Nanobody substitutions against a DUF1553 domain-containing protein

The target is a DUF1553 domain-containing protein, possibly a single domain of it. Its site combines helices and loops, with hydrophobic side chains lying among several lysines.

Target sequence: MTAASATRGSNELLFSEILTKVNNAKDKAKKIAVLKQYDHPSLRMIIKGSFDPSIEWDLPEGTPPYMANEAPAGTEHTILKNDAKRLWHFIKGADKNTTKTQKETLFIQMLEGLHQDEAQLILDAKNKKLHRVYKGLSESVVKEAFGWNDLFVKVEQK

Starting nanobody: QVQLQESGGGLVQAGGSLRLSCAGSGRMSTVISMAWFRQAPGKEREFVSSINLFNGRTVYRDSVKGRFTIARDNAANAVYLQMNSLKPEDTAVYYCAAFDLKYFKLYWGQGTQVTVSS

Modelled complex:
Amino acid sequence: MTAASATRGSNELLFSEILTKVNNAKDKAKKIAVLKQYDHPSLRMIIKGSFDPSIEWDLPEGTPPYMANEAPAGTEHTILKNDAKRLWHFIKGADKNTTKTQKETLFIQMLEGLHQDEAQLILDAKNKKLHRVYKGLSESVVKEAFGWNDLFVKVEQK
Amino acid sequence: QVQLQESGGGLVQAGGSLRLSCAGSGRMSTVISMAWFRQAPGKEREFVSSINLFNGRTVYRDSVKGRFTIARDNAANAVYLQMNSLKPEDTAVYYCAAFDLKYFKLYWGQGTQVTVSS
């Protein structure tokens, strides 16, 4: 644990809290600043999965039947920041060793472990609707914040 | 973990053609896409074309649509860029890139020079 983090995440916002902060920021520059402040590979993965039309989720459209974890934030739930490392399994073509039924079961298990707002966030990303839920989270805001081109990938000069 | 080697660059007259190749090695199984970018002197590196290695979907920069074709050979972990009807404005160093979805990381080749004379 570093001085900048806490065991229960008291100094670390959940991704749903970060995106709410982006949505509520008063102008584009402030929205971009929030995304840069909380930039993380897991958050970028989720946003890419929602915005990038070349990403196809290997999961049924809509909301699967799952039991939401209603525990308060910072208590008994898993952390989307860590769980997002496993999201690549759910992208069509990425994991050829796991059947669709197995992927659906694993995804439901992930949803049931997350705080309910985090589960809804990943559902909205999977269904390509993050921009509709977090209206301040526009394509232009995310591209500028992360330095992304039209492929939703950061371009760095060599 | 991922290494990319471009080839096929060179000097060509306007209206001509070149075919660029990019061979990938190392951990390619979780690379979801490969792409071509280009950078002319004094300009930012810009996207040219990409291909999704999992589903074959392609994307092209508007200025190259109809002139450039990207193709994949997944067995060889390679992608190709067929560049036809070349214009002087296509002059740049062309970079191959590979995006690994599992580690959310972009890997780059060293680039190959394409020069289109008028």
């Amino acid at each position: 644990m570093t001085a900048a983090s806490a065991t229960r995440g008291s100094n670390e916002l959940l991704f749903s809290e970060i995106l709410t902060k982006v949505n509520n920021a008063k102008d584009k520059a402030k929205k971009i600043a929030v995304l840069k402040q909380y930039d993380h590979p897991s958050l970028r993965m989720i946003i890419k999965g929602s915005f990038d039309p070349s990403i196809e989720w290997d999961l049924p459209e809509g909301t699967p039947p799952y039991m939401a974890n209603e525990a308060p934030a910072g208590t008994e739930h898993t952390i989307l920041k860590n769980d997002a490392k496993r999201l690549w399994h759910f992208i069509k073509g990425a994991d050829k060793n796991t059947t669709k039924t197995q992927k659906e079961t694993l995804f439901i298990q992930m949803l049931e472990g997350l705080h309910q707002d985090e589960a809804q966030l990943i559902l909205d990303a999977k269904n390509k609707k993050l921009h509709r839920v977090y209206k301040g989270l526009s394509e232009s805001v995310v591209k500028e914040a992360f330095g992304w081109n039209d492929l939703f990938v950061k371009v760095e000069q060599k | 973990q991922v290494q990319l080697q471009e080839s096929g660059g060179g000097l060509v007259q306007a209206g001509g053609s070149l075919r660029l190749s990019c061979a990938g090695s190392g951990r390619m199984s979780t690379v979801i896409s490969m792409a071509w970018f280009r950078q002319a002197p004094g300009k930012e590196r810009e996207f040219v074309s990409s291909i999704n290695l999992f589903n074959g979907r392609t994307v092209y920069r508007d200025s190259v649509k109809g002139r450039f074709t990207i193709a994949r050979d997944n067995a060889a972990n390679a992608v190709y860029l067929q560049m036809n009807s070349l214009k002087p404005e296509d002059t740049a160093v062309y970079y191959c890139a590979a995006f690994d979805l599992k580690y959310f990381k972009l890997y780059w080749g060293q680039g190959t020079q394409v020069t289109v004379s008028s």

Numbering is sequential along each chain, not by an antibody scheme. All structures and outcomes here come from a structural model and have not been verified by measurement.

At the start, the binder's CDR3 lies against target Met45, Lys48 and Trp88, CDR2 meets the loops around target Ser54 and Gly93, and the framework covers target Leu151 and Val155. Each variant is compared with the template, the best design so far.

Imagine a variant that differs from the template only by F54I and L106D. How does its affinity compare?

Prediction: Lower. In the template, binder Phe54 in CDR2 rests on target Lys92 and Gly93, while Leu106 in CDR3 only grazes target Val153 and Lys154. The variant cannot be placed reliably, and either the missing ring or the new charge could be responsible.

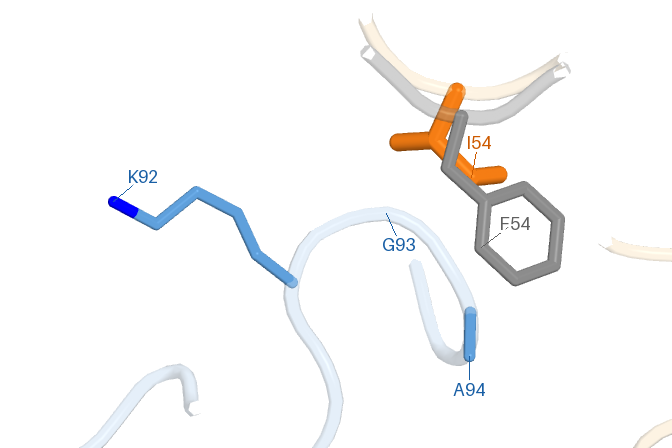
F54I near target Lys92, Gly93 and Ala94, overlaid on the template's pose, with the old side chain gray, the new one orange and target residues blue. Only one of the repeated predictions is pictured each time, with dashes for its possible hydrogen bonds; the text goes by what most predictions agree on, which may be fewer bonds.

Before F54I alone goes on the order sheet, does it hurt binding?

Prediction: Yes, binding suffers. The pose is again uncertain, so this substitution is harmful by itself. Glycine leaves the target backbone exposed, and a flat ring probably lies against it better than branched isoleucine does.

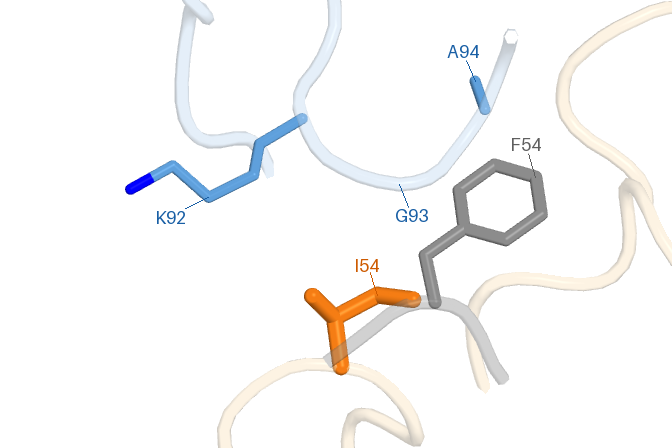
F54I beside target Lys92, Gly93 and Ala94.

Is it correct to say that the F99L variant outperforms the template?

Prediction: No, it underperforms. Binder Phe99 in CDR3 packs against target Lys48 and Val153, and with leucine no clear binding mode emerges. An aromatic face may cover the lysine's hydrocarbon stem and the valine in a way the smaller leucine cannot.

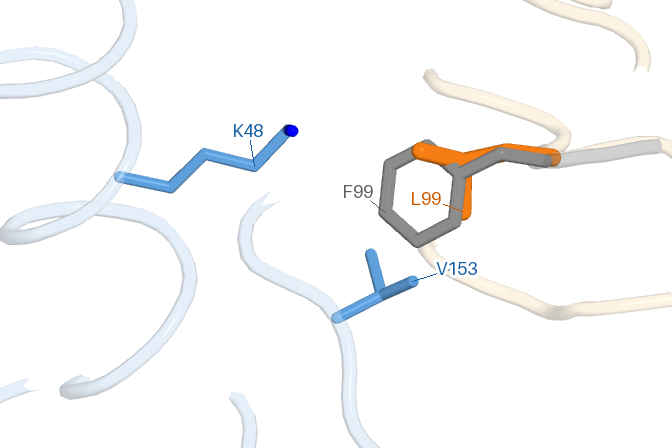
F99L beside target Lys48 and Val153.

Suppose the template gains I32Q and K102I. What happens to its affinity?

Prediction: It is much higher. In CDR1, binder Gln32 packs against target Ile55, which Ile32 only brushed. In CDR3, Ile102 keeps the contact Lys102 had with target Trp88 and adds Met45 and Lys85, plausibly because an uncharged side chain suits this greasy, lysine-flanked patch.

Binder Leu101 also gains target Lys48 and Ile55, and Phe54 gains target Ile91, while a few framework and CDR2 contacts drop away. The credit cannot be divided from this pair alone. Both substitutions enter the template.

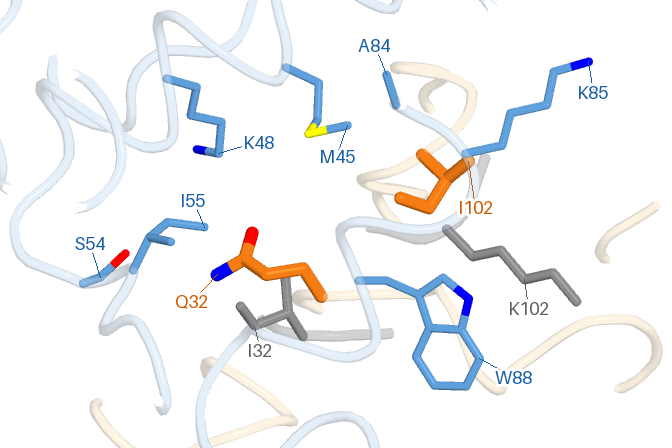
K102I and I32Q among target Met45, Lys48, Ile55, Lys85 and Trp88.

Before we order R57H, does it harm binding?

Prediction: No, it helps. Binder Arg57 in CDR2 forms a salt bridge with target Glu56, whereas histidine makes no lasting contact. The contacts do not explain the gain, though the salt bridge is evidently dispensable in the model. His57 joins the template.

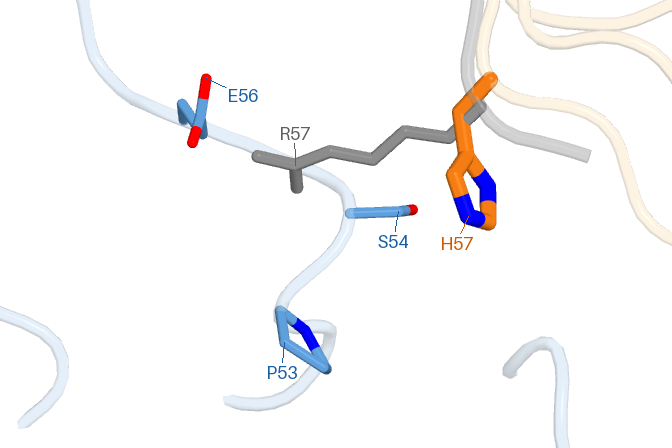
R57H near target Pro53, Ser54 and Glu56.

Is it fair to say that F99I binds better than the template?

Prediction: No, it binds far worse. The ring that lay on target Lys48 and Val153 is gone, and the pose becomes unreliable. Isoleucine is hydrophobic, as leucine is, so greasiness alone appears insufficient here.

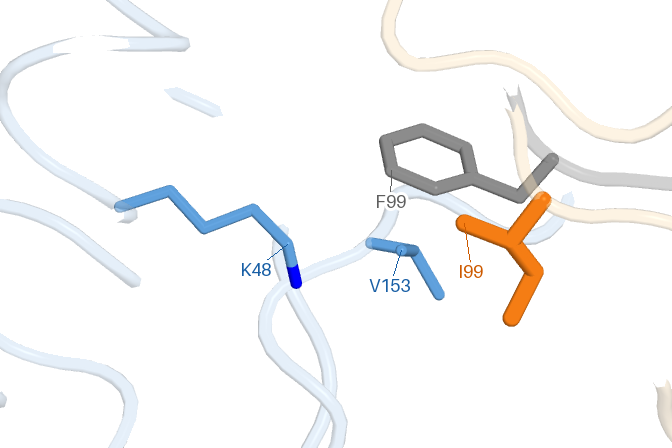
F99I beside target Lys48 and Val153.

Picture the template with L101F and L106K. How does the affinity compare?

Prediction: Much lower. In the template's CDR3, Leu101 nestles among target Met45, Lys48 and Ile55, and Leu106 touches target Val155. The variant finds no dependable pose. The ring might crowd its site, or the lysine might sit poorly by the valine; the pair cannot separate these.

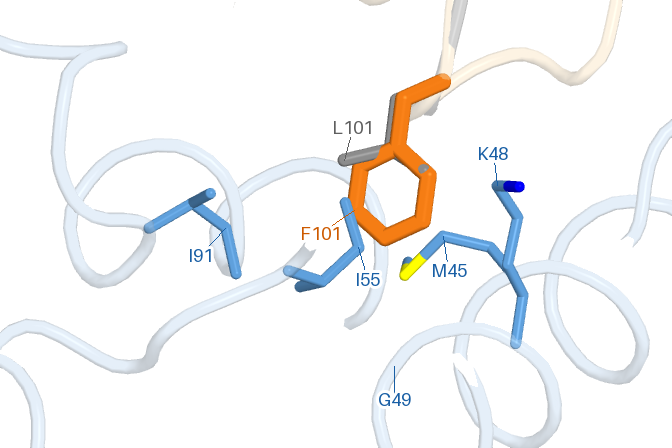
L101F among target Met45, Lys48, Gly49, Ile55 and Ile91.

If I102H and Y103L go on the order sheet together, is binding harmed?

Prediction: Yes, severely. Binder His102 retains target Trp88 but loses Met45 and Lys85. Its CDR3 neighbor Tyr103 leaned on target Lys85, and leucine there holds no steady contact. Some packing is gained elsewhere and some lost, but the weakened hold on this helical patch is a likely cause.

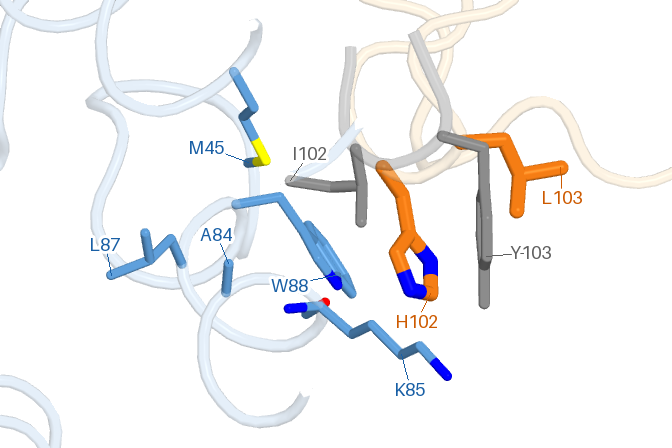
I102H and Y103L near target Met45, Lys85 and Trp88.

Does the variant with I102L and F104Y outperform the template?

Prediction: No, it falls far short, and its position on the target is unresolved. Binder Phe104 in CDR3 sits among target Pro41, Arg44, Met45, Lys48 and Trp148, where a hydroxyl may lack room or a partner. Leucine could also fit target Met45, Lys85 and Trp88 less well than Ile102 does.

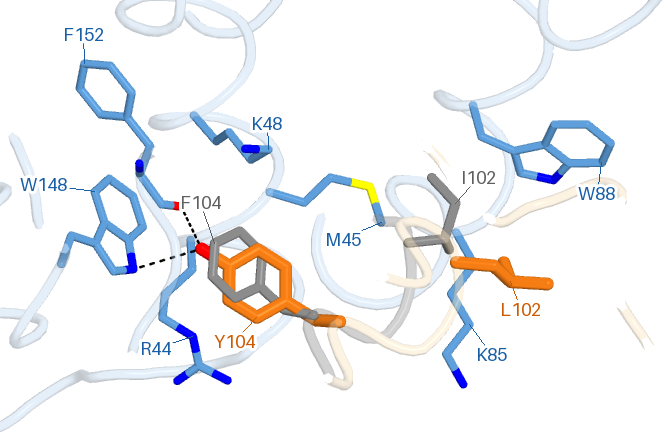
F104Y and I102L near target Arg44, Met45, Lys48, Trp88 and Trp148.

Imagine changing only Q32W and Y103E. Where does the affinity stand?

Prediction: Far below the template's. Binder Gln32 packs on target Ile55 and Tyr103 on target Lys85, but the variant has no trustworthy pose. Tryptophan may be too bulky, and glutamate gives up a ring for a charge. Any attraction to the lysine fails to rescue the pair.

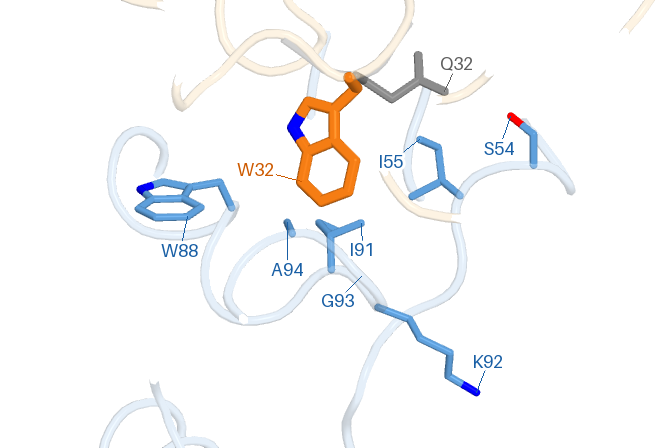
Q32W, overlaid on the template's pose, near target Ser54, Ile55, Trp88 and Ile91.

Before I102K is ordered, does it cost any binding?

Prediction: Yes, a great deal. Restoring the original lysine leaves only target Trp88 in contact, without Met45 or Lys85. Binder Leu101 also loses target Lys48 and Ile55, and Phe104 loses target Trp148, despite new contacts outside CDR3. This reversal isolates Ile102 as an important contributor, probably because it helps seat the whole loop.

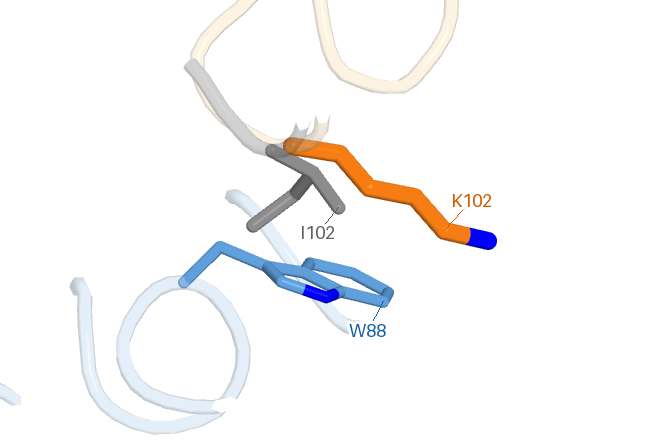
I102K beside target Trp88, with the old binder laid onto the new pose.

Is it correct that F99Y outperforms the template?

Prediction: No, it underperforms badly. Tyrosine keeps the ring that meets target Lys48 and Val153, yet the model cannot settle on a pose. The added hydroxyl may clash or be buried without a partner, which suggests a snug, nonpolar fit.

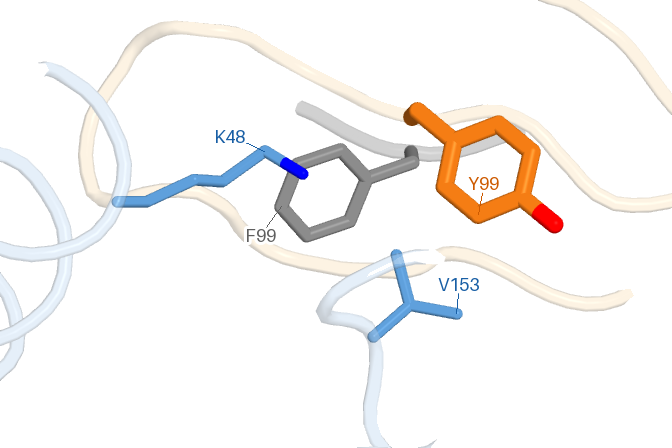
F99Y beside target Lys48 and Val153.

Consider a variant differing only by L101Y and I102V. How does its affinity compare?

Prediction: Roughly unchanged. Binder Tyr101 keeps leucine's packing on target Met45, Lys48 and Ile55, adds Ile91, and hydrogen-bonds to the backbone of Met45 and Gly49. The shorter Val102 holds target Lys85 and Trp88 but loses Met45. Gain and loss may cancel, and the template stays as it is.

Because a ring fits at 101 here, bulk alone is a doubtful explanation for the earlier result with L101F and L106K.

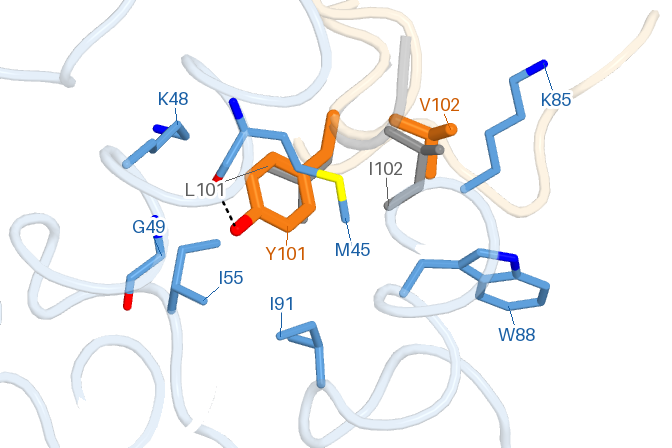
L101Y and I102V among target Met45, Lys48, Gly49, Lys85 and Trp88.

Would putting Q32M and F104A on the order sheet hurt binding?

Prediction: Yes, heavily, and no convincing pose remains. Alanine removes the ring that binder Phe104 sets among target Pro41, Arg44, Met45, Lys48 and Trp148, probably leaving a gap. Methionine also replaces the binder's amide beside target Ile55, so the blame cannot be assigned to either alone.

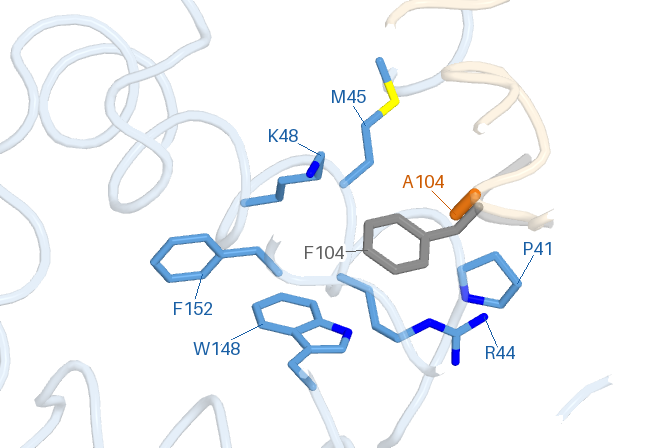
F104A among target Pro41, Arg44, Met45, Lys48 and Trp148.

Can we say that the S33L variant outperforms the template?

Prediction: Yes, it does. Binder Ser33 in CDR1 has no persistent contact, while leucine reaches target Leu151, a natural hydrophobic partner. Neighboring Gln32 gains hydrogen bonds to target Lys48 and Ser54, although the backbone of binder Arg45 loses one to target Gln157. The new packing and a better-placed Gln32 plausibly explain the gain, and Leu33 enters the template.

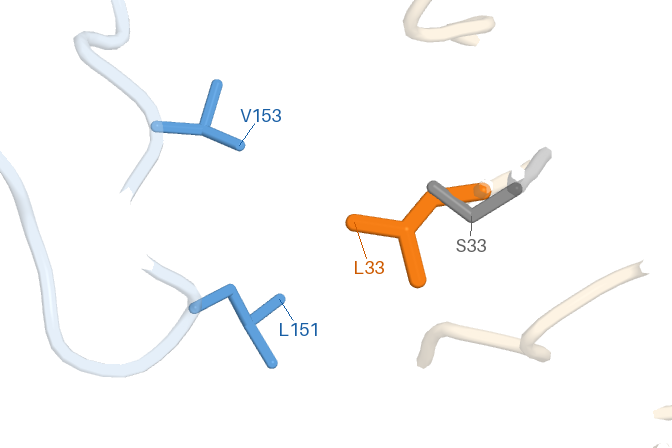
S33L beside target Leu151 and Val153.

Imagine this template with only F99S. How does the affinity compare?

Prediction: Much lower. Small, polar serine can hardly replace the ring's packing on target Lys48 and Val153, and the pose is undetermined. Together with leucine, isoleucine and tyrosine, it points to a need for both phenylalanine's shape and its nonpolar character.

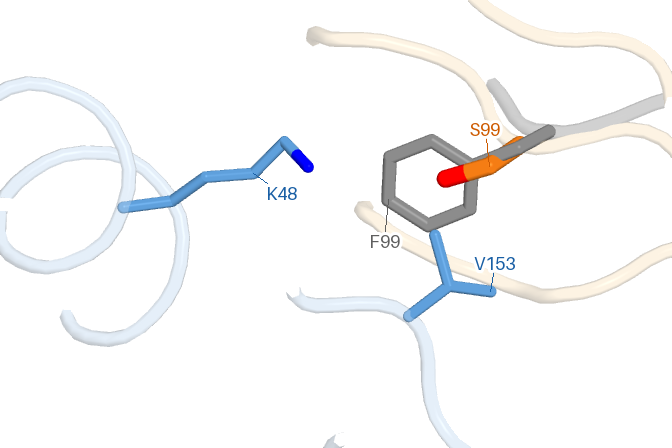
F99S beside target Lys48 and Val153.

Before ordering F54I on the current template, should we expect it to hurt binding?

Prediction: Yes, greatly. Binder Phe54 now lies across target Ile91, Gly93 and Ala94, and isoleucine again leaves the placement in doubt. The gains made elsewhere apparently do not remove the need for a flat ring on this loop.

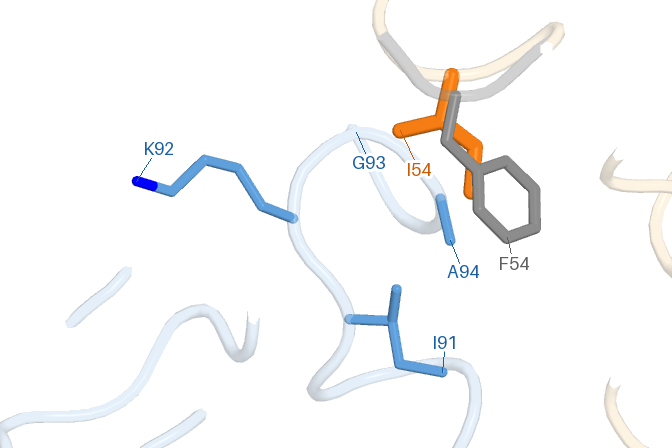
F54I, overlaid on the template's pose, near target Ile91, Lys92, Gly93 and Ala94.

Is it correct to say that T30G with F54L beats the template?

Prediction: No, it does far worse, with no reliable pose. Glycine removes the CDR1 threonine side chain that touches target Trp88 and may loosen that loop. Leucine removes the ring from target Ile91, Gly93 and Ala94. The result agrees with F54I, though T30G may contribute.

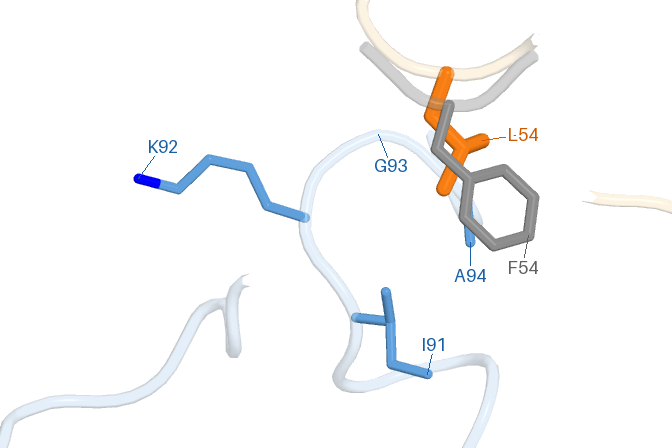
F54L, overlaid on the template's pose, near target Ile91, Lys92, Gly93 and Ala94.

The best design overall carries I32Q, S33L, R57H and K102I. It is predicted to bind far better than the starting nanobody, and its interface is modelled with confidence.

Final nanobody: QVQLQESGGGLVQAGGSLRLSCAGSGRMSTVQLMAWFRQAPGKEREFVSSINLFNGHTVYRDSVKGRFTIARDNAANAVYLQMNSLKPEDTAVYYCAAFDLIYFKLYWGQGTQVTVSS

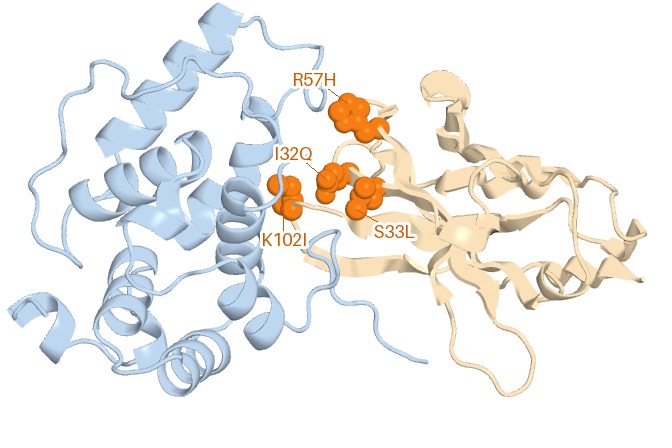
The final complex, with the target pale blue, the binder pale orange and side chains that differ from the start as orange spheres.

The predictions favor a largely hydrophobic CDR3: Phe99 against target Lys48 and Val153, Leu101 against Met45 and Lys48, Ile102 across Met45, Lys85 and Trp88, and Phe104 among Pro41, Arg44, Met45, Lys48 and Trp148. The evidence is most direct for Phe99 and Ile102, since 101 and 104 change only in pairs. Tyr101 with Val102 is an equivalent option.

Around this core, they favor binder Phe54 on the target loop at Gly93, Leu33 on target Leu151, and Gln32 hydrogen-bonding to target Lys48 and Ser54. Histidine is preferred to arginine at binder position 57, for reasons the contacts leave open. The predictions argue against replacing Phe54 with an aliphatic residue, altering Phe99 even by a hydroxyl, or placing lysine at binder position 102.